# A Nanobody on the Helix-and-Strand Face of YgiN

The target is the quinol monooxygenase YgiN from Micrococcales, shown here as a sequence that may be one domain of the protein. The binder is a nanobody, a single antibody domain that meets its target mainly through three loops, CDR1, CDR2 and CDR3.

The chemical problem is a mixed surface. Helices and strands supply greasy side chains that favor close, water-excluding contact, but acidic and polar groups lie among them. A binder must cover the greasy parts without burying polar groups that have no partner. Every structure and outcome below is a prediction model's view of the interface, computed rather than measured at the bench.

Target sequence: MTVVVTAIFHPVEGAKDRLIAAMQRGIEAVHDEAGCELYAIHDAEDGTVTMIEKWTTAADLEAHSVGNAVAVLNADIDGLLSRPVQVTLMTPIAIGGSAGAL

Starting nanobody: EVQLVESGGGLVQAGGSLGLSCSASGLEFLGFIRGWYRQAPGKQREFVARIFASGAQHYADTVKGRFTISRDNAKNTVYLQMNSLKPEDTAVYYCSSRDLYLPFYWGQGTLVTVSS

This is the structural model for those sequences.
Amino acid sequence: MTVVVTAIFHPVEGAKDRLIAAMQRGIEAVHDEAGCELYAIHDAEDGTVTMIEKWTTAADLEAHSVGNAVAVLNADIDGLLSRPVQVTLMTPIAIGGSAGAL
Amino acid sequence: EVQLVESGGGLVQAGGSLGLSCSASGLEFLGFIRGWYRQAPGKQREFVARIFASGAQHYADTVKGRFTISRDNAKNTVYLQMNSLKPEDTAVYYCSSRDLYLPFYWGQGTLVTVSS
Repeated sequence: MTVVVTAIFHPVEGAKDRLIAAMQRGIEAVHDEAGCELYAIHDAEDGTVTMIEKWTTAADLEAHSVGNAVAVLNADIDGLLSRPVQVTLMTPIAIGGSAGAL
Repeated sequence: EVQLVESGGGLVQAGGSLGLSCSASGLEFLGFIRGWYRQAPGKQREFVARIFASGAQHYADTVKGRFTISRDNAKNTVYLQMNSLKPEDTAVYYCSSRDLYLPFYWGQGTLVTVSS
């Protein structure tokens, strides 16, 4: 079953650009993981950085969650966050054609 | 605030059994991965078992077939049933809770001593 994830990262004051730079190598490594269909960060208007992810199966997400790439990402961003990362796991609700699902 | 509290540790004879539990408070952001780690004196903390929100379970090779992890989502509690205990299982056992990203949460630990 396809899993979609949003993760909201709150940078410490003045550190948004450092956070984004620190995320780069981990993100590129995640792109090579099995089942990674989308793994992309977005500059949100509220000052946060929102990750949107798409995984082919729940098992692919589980493997990602204990894999080296996300471990590198978490180590690289340590100290740059003002709050716990807000993670939401979701199942697509397909409506219409390709525009109605990730 | 998030708190993890282990219980059930103690002294047990080799070949015996012991059940550990870990309750969590501050709950709505915990539980994608719940786990147990252990640390013997002078050793590095090592992975023992984890359970995903899906119910999928992983075990270290050294405990497979002897240990069982389970979770009760209604109580926000994770359990470790330890059977056929050996002196080398002696360690402080820590429960963990995490999501995909920081932070990762740890309990204070509960001591398990297995005597020969």

Residues are numbered sequentially along each chain, so the nanobody numbers do not follow an antibody scheme.

In the starting design, the binder's CDR3 does most of the work. Its Y101 enters a pocket lined by the target's A7, F9, V70, L73 and V85, and hydrogen-bonds to the target's Y39 and E53. On either side, L100 and L102 cover apolar surface and make backbone hydrogen bonds. From CDR1, F32 lies over the target's L61, E62, S65 and L89, while CDR2 reaches E62 and V66. This design is the first template, the design to which each variant is compared.

## Around E62, V87 and the L61 helix

The first variant carries two substitutions, S54A in CDR2 and D99L in CDR3. It is predicted to bind far worse, and the template stands. In the template, S54 hydrogen-bonds to the target's E62, and D99 packs against V87. A54 has no steady contact with the target, whereas L99 still meets V87. An alanine side chain cannot hydrogen-bond, so the lost link to E62 may contribute. Contacts from F32 to S65, F52 to V66 and F104 to N74 also disappear, and the pair cannot be divided into separate effects.

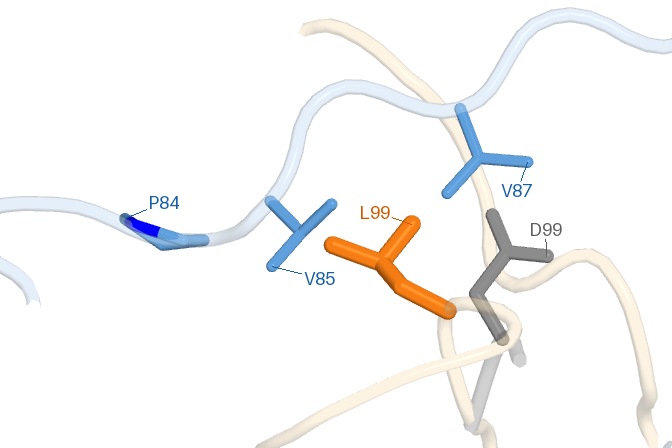
Close-up of D99L, with the old side chain in gray, the new one in orange and the target's P84, V85 and V87 in blue. In every panel, a dashed line is a polar contact in that particular model; a bond that most other predictions lack is treated as absent in the text.

The next variant combines F32K in CDR1 with P103L in CDR3. The outcome is again far worse predicted binding, so neither substitution is kept. F32 is an aromatic cover for L61, E62, S65 and L89 on the target, and P103 packs against the target's P84. The model cannot place the variant reliably, so its new contacts cannot be read. One plausible reason is that lysine puts a positive charge where the template has an apolar ring over L61 and L89. The share owed to P103L remains unknown.

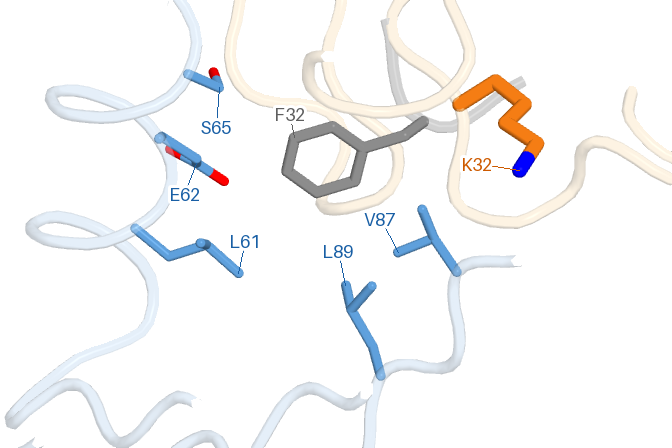
F32K laid onto the template's pose, with the target's L61, E62, S65, V87 and L89.

## The N74 and V85 strip and the neighboring pocket

Two CDR3 substitutions come next, L102N and Y105W. Together they give a variant that is predicted to bind worse, and the template is unchanged. L102 packs against the target's N74, I77 and D78, while its backbone hydrogen-bonds to N74 and to the backbone of V85. N102 instead packs against P84 and V85, and its side chain hydrogen-bonds to the backbone of V85. Asparagine is polar, so it is probably a poorer match for the apolar surface at I77. Y105 makes only slight contact with P84, and W105 makes no steady one. Contacts from F52, P103 and F104 are lost as well, so the blame cannot be assigned to one substitution.

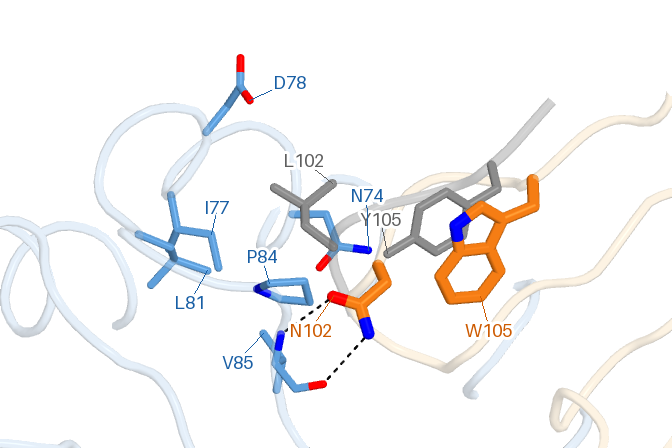
Close-up of L102N and Y105W, with the target's N74, I77, D78, L81, P84 and V85.

Y101W tests the pocket residue alone. This variant is predicted to bind far worse, and Y101 stays. The tyrosine combines an aromatic ring, surrounded by A7, F9, V70, L73 and V85, with hydrogen bonds to Y39 and E53. Tryptophan is also aromatic but larger, and it lacks tyrosine's hydroxyl. The likely difficulty is fitting that bulk while replacing the polar links, though the variant has no reliable predicted placement to confirm it.

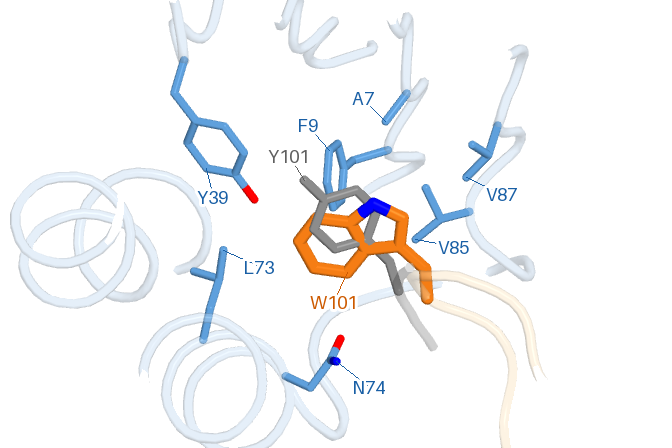
Close-up of Y101W, with the target's A7, F9, Y39, L73, N74, V85 and V87.

## From V66 to P84

In CDR2, the single substitution R50M replaces a charged side chain with an uncharged one of similar length. The variant is predicted to bind worse, and R50 is retained. Both R50 and M50 pack against the target's V66, so the direct contact survives. The only listed loss is farther off, where F104 no longer packs against N74. The contacts do not show why arginine is preferred.

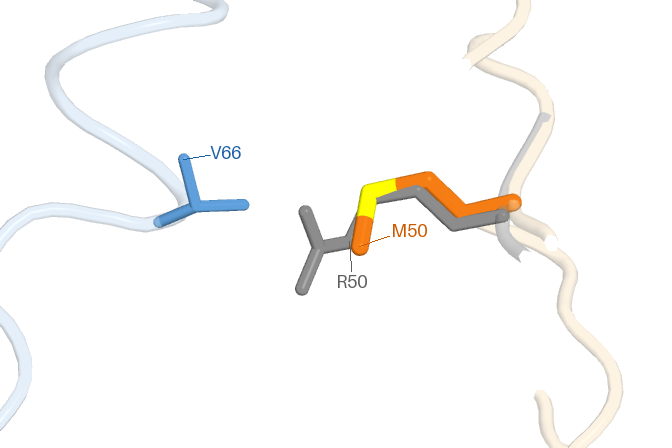
Close-up of R50M beside the target's V66.

Y105N, also made alone, changes a CDR3 residue at the edge of the interface. Despite that position, the variant is predicted to bind far worse, and it is set aside. Y105 has only a slight contact with the target's P84, and N105 has no steady contact at all. The neighbors shift: Y101 gains V87 and L102 gains P84, but L100 loses its backbone hydrogen bond to N74, and L102 loses its packing against N74 and D78. Replacing an aromatic ring with a small polar group may disturb the loop, an effect that reaches beyond the direct contact.

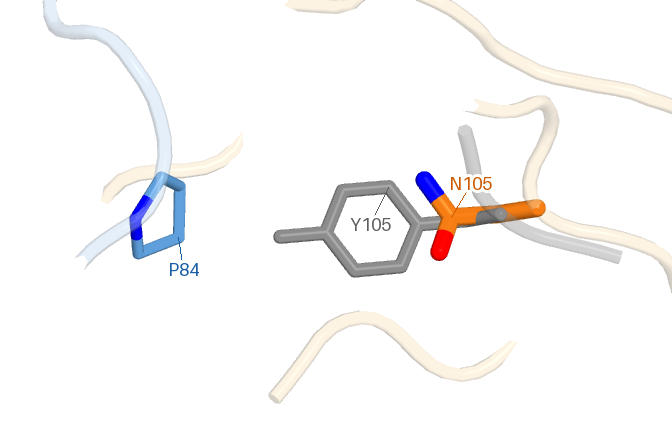
Close-up of Y105N, with the target's P84.

## The L61 and S65 patch and its surroundings

L100W and F104G are introduced together in CDR3. The result is far worse predicted binding, and the template remains as it was. L100 packs against the target's L61, S65 and V87, and its backbone hydrogen-bonds to N74. W100 keeps all of these contacts, adds V5, H64, V70 and L89, and gains a hydrogen bond to H64. G104, having no side chain, gives up F104's packing against N74. Elsewhere, R98 loses its hydrogen bond to the backbone of S65, and L102 loses its backbone link to V85. The larger tryptophan may gain its contacts at the expense of neighboring ones, but the effect of F104G cannot be separated.

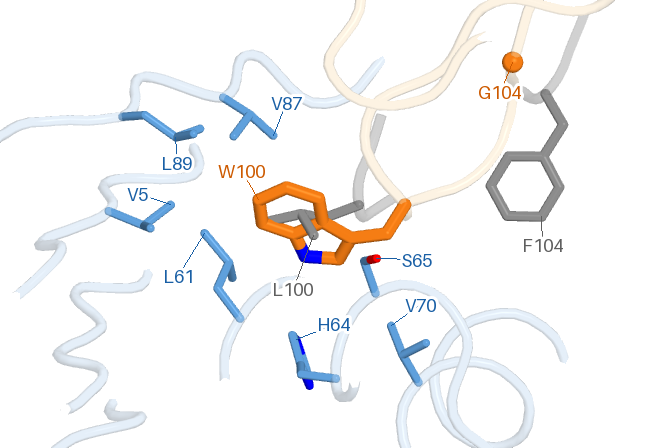
Close-up of L100W and F104G, with the target's V5, L61, H64, S65, V70, V87 and L89.

The following variant pairs L100V with Y101R. It too is predicted to bind far worse, so L100 and Y101 are both kept. Valine is a modest trim of leucine, but arginine brings a positive charge to a pocket lined largely by apolar residues. That mismatch is a reasonable suspect, even with E53 nearby. The model offers no dependable placement for either new side chain, and the two effects remain entangled.

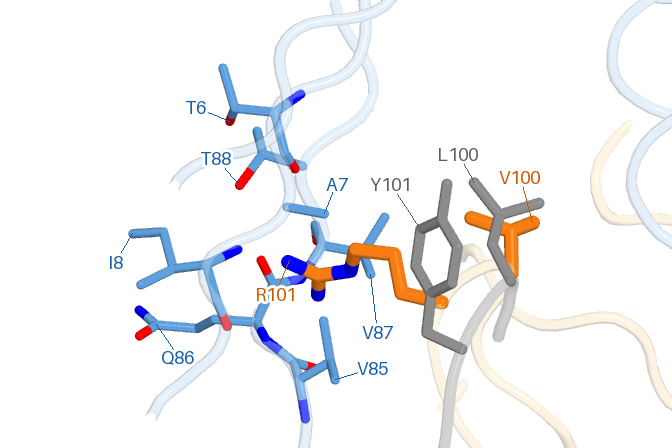
L100V and Y101R laid onto the template's pose, with the target's T6, A7, I8, V85, Q86, V87 and T88.

I33D places an acid in CDR1, with no other change. The variant is predicted to bind worse, and I33 carries on. Isoleucine makes slight contact with the target's S65 and V66, and D33 keeps only a slight touch on V66. A negative charge is probably unwelcome beside that apolar side chain. The losses also extend to F52's packing on V66, L102's backbone hydrogen bond to N74 and F104's packing on N74.

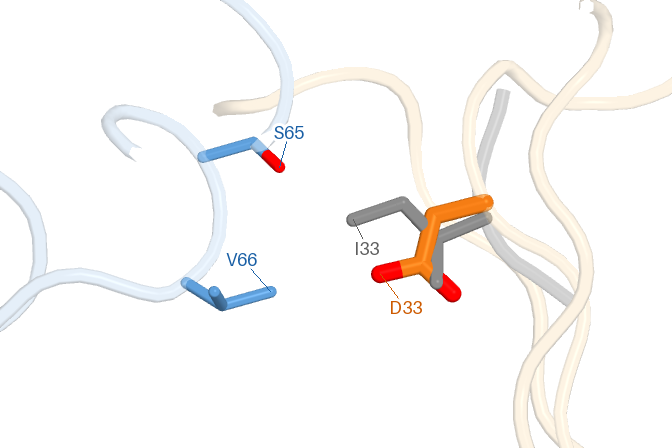
Close-up of I33D, with the target's S65 and V66.

L100M and F104S return to the two CDR3 positions with different side chains. Their combination is predicted to bind far worse and is not adopted. M100 preserves contact with L61 and S65 and the backbone hydrogen bond to N74, but it loses V87. S104 has no steady contact with the target, where F104 had packed against N74. Y101 gains contacts with Y39 and V87, while L102 loses its backbone hydrogen bond to N74 and its packing on D78. Serine is small and polar, so it cannot replace the phenylalanine's apolar cover, although L100M may also contribute.

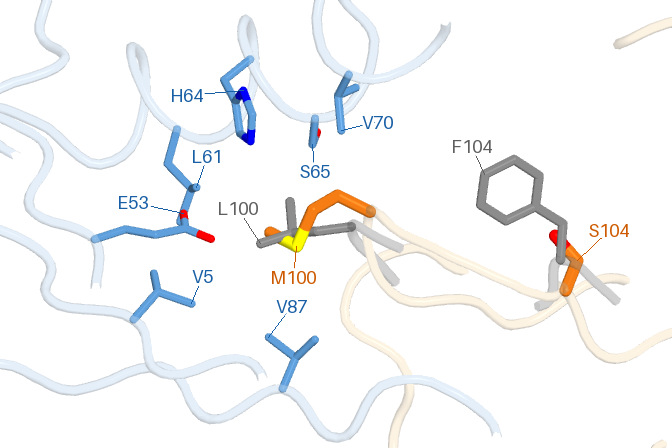
Close-up of L100M and F104S, with the target's V5, E53, L61, H64, S65, V70 and V87.

F32L and Y101V remove two aromatic rings at once, one from CDR1 and one from CDR3. Binding is predicted to be far worse, and both rings stay in the template. F32 covers L61, E62, S65 and L89, while Y101 fills the pocket and hydrogen-bonds to Y39 and E53. Valine is smaller than tyrosine and has no side-chain hydrogen-bonding group, so it cannot reproduce both roles. The new side chains have no trustworthy predicted placement, and the cost of F32L alone is not known.

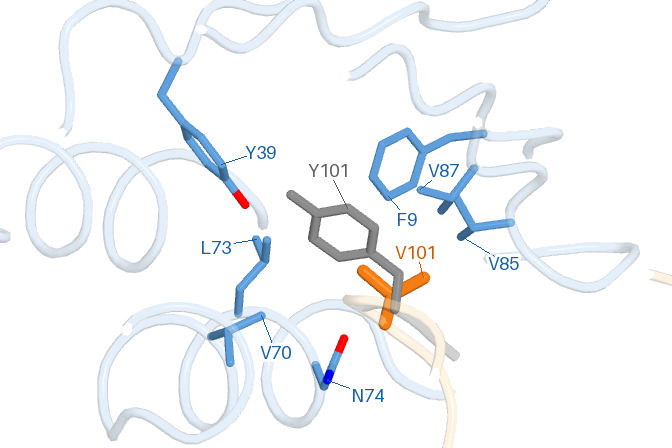
Close-up of Y101V, with the target's F9, Y39, V70, L73, N74, V85 and V87.

## V87 and the surface near N74

D99T is a single CDR3 substitution facing the target's V87. The variant is predicted to bind better and becomes the new template, so T99 is carried forward. Both D99 and T99 pack against V87, and no other contact is listed as changed. The likely benefit is the removal of a negative charge beside an apolar side chain. The earlier D99L also removed that charge, but it came with S54A, so its failure does not settle how leucine alone would fare.

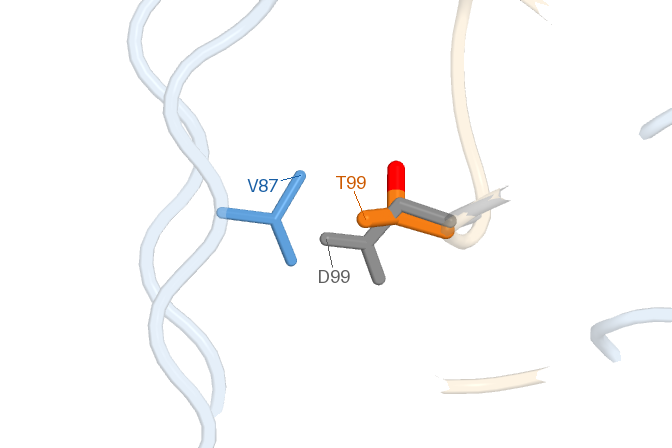
Close-up of D99T, with the target's V87.

On this updated template, I33T in CDR1 is joined by F104L in CDR3. The pair is predicted to bind far worse, and the template keeps I33 and F104. T33 makes slight contact with S65 but no longer with V66. L104 has no steady contact with the target, whereas F104 packs against N74. L102 gains L81, which evidently does not compensate. Leucine is apolar but lacks phenylalanine's flat aromatic ring, a possible reason for the lost packing, but the two substitutions cannot be judged separately.

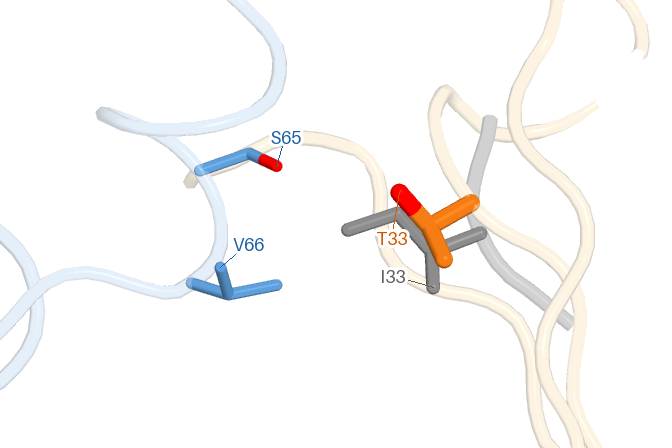
Close-up of I33T, with the target's S65 and V66.

Y101L isolates the pocket position once more. It is predicted to bind far worse, leaving Y101 in place. L101 still packs against F9 and V85 but loses A7, V70 and L73, along with the hydrogen bonds to Y39 and E53. Leucine can supply greasy contact but not tyrosine's polar group, which fits the loss. Nearby, L100 gains V87 but loses its backbone hydrogen bond to N74, and L102 loses its backbone link to V85.

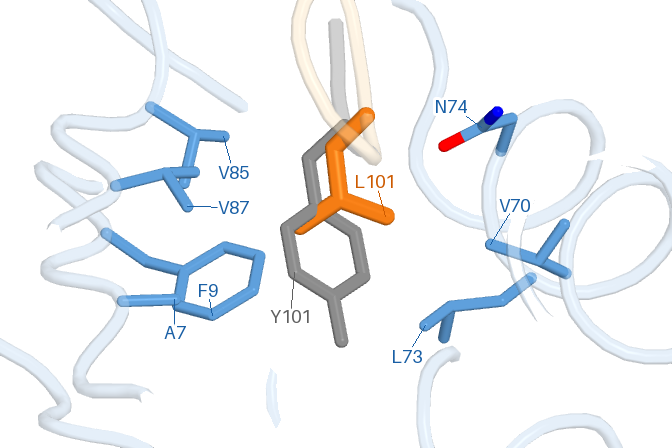
Close-up of Y101L, with the target's A7, F9, V70, L73, N74, V85 and V87.

L102I exchanges one apolar side chain for another of the same size. The variant is predicted to bind about as well as the template, which therefore keeps L102. I102 retains packing against N74, I77 and D78, adds L81, and preserves both backbone hydrogen bonds. The close chemical match plausibly explains the near-neutral result.

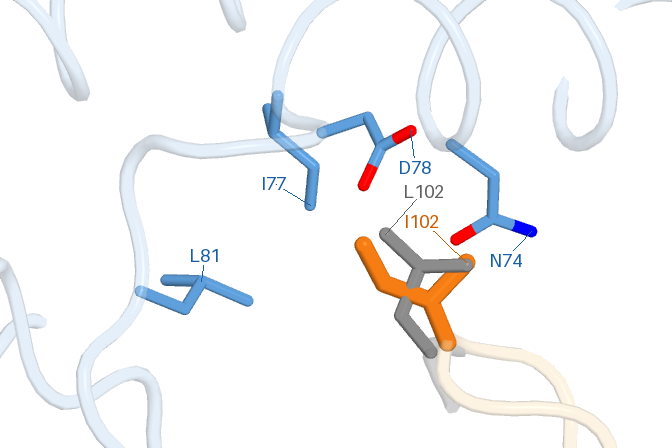
Close-up of L102I, with the target's N74, I77, D78 and L81.

## The L61, S65 and L89 face

F32Y in CDR1 and L100I in CDR3 are made together. This variant is predicted to bind better, and both substitutions enter the template. Y32 keeps F32's packing against L61, S65 and L89 but drops the contact with E62. I100 keeps L100's packing against L61 and S65 and its backbone hydrogen bond to N74. Both changes conserve the main character of the side chain, aromatic at 32 and apolar at 100. The contacts do not reveal the source of the gain, nor which substitution supplies it.

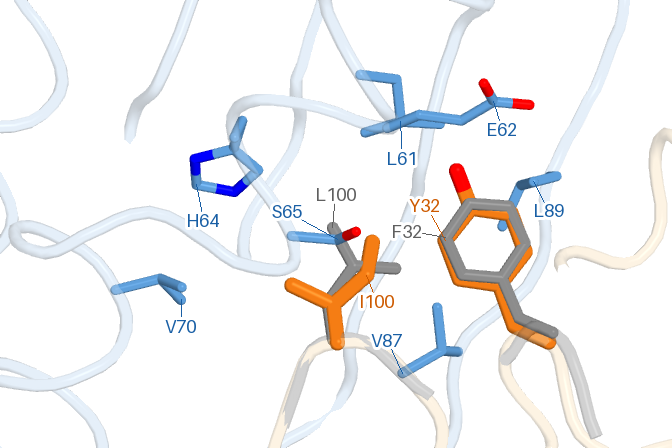
Close-up of F32Y and L100I, with the target's L61, E62, H64, S65, V70, V87 and L89.

## What this face asks of a binder

The best design overall is this last template, which carries F32Y, D99T and L100I and is predicted to bind better than the starting nanobody.

Final nanobody: EVQLVESGGGLVQAGGSLGLSCSASGLEFLGYIRGWYRQAPGKQREFVARIFASGAQHYADTVKGRFTISRDNAKNTVYLQMNSLKPEDTAVYYCSSRTIYLPFYWGQGTLVTVSS

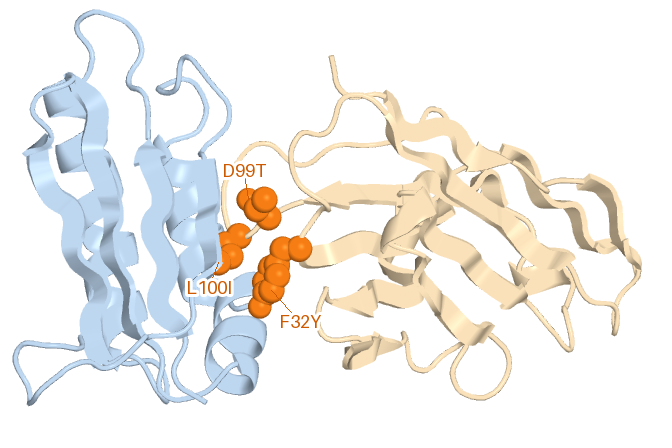
The whole final complex, with the target in pale blue, the binder in pale orange and the side chains that differ from the start as orange spheres.

The predictions most clearly favor tyrosine at binder position 101. It joins aromatic packing in the A7, F9, V70, L73 and V85 pocket to hydrogen bonds with Y39 and E53. Tryptophan and leucine each fail there alone, and the variants with arginine or valine also do badly, though alongside other changes.

Position 102 suits an apolar side chain: leucine and isoleucine are nearly equivalent, while asparagine appears only in a losing pair. At position 99, facing V87, uncharged threonine is favored over aspartate, and leucine remains untested by itself. Position 100 accepts isoleucine in the best design. Tryptophan, valine and methionine there all belong to losing pairs, so none can be ruled out individually.

At position 32, the favored choices are aromatic, with tyrosine present in the best design. Lysine and leucine are doubtful, but each was tested with a second change. The predictions also favor keeping R50, I33 rather than an acid, and Y105 rather than asparagine, even where direct contact is slight. Keeping S54, P103 and F104 is the cautious choice, since every variant that alters them does worse, always with another substitution present.

The broad advice is to match apolar surface with apolar or aromatic side chains, give Y39 and E53 a polar partner, and avoid placing unpaired charge against V66 or V87. Contact gained at one position should also be weighed against contact lost by its neighbors.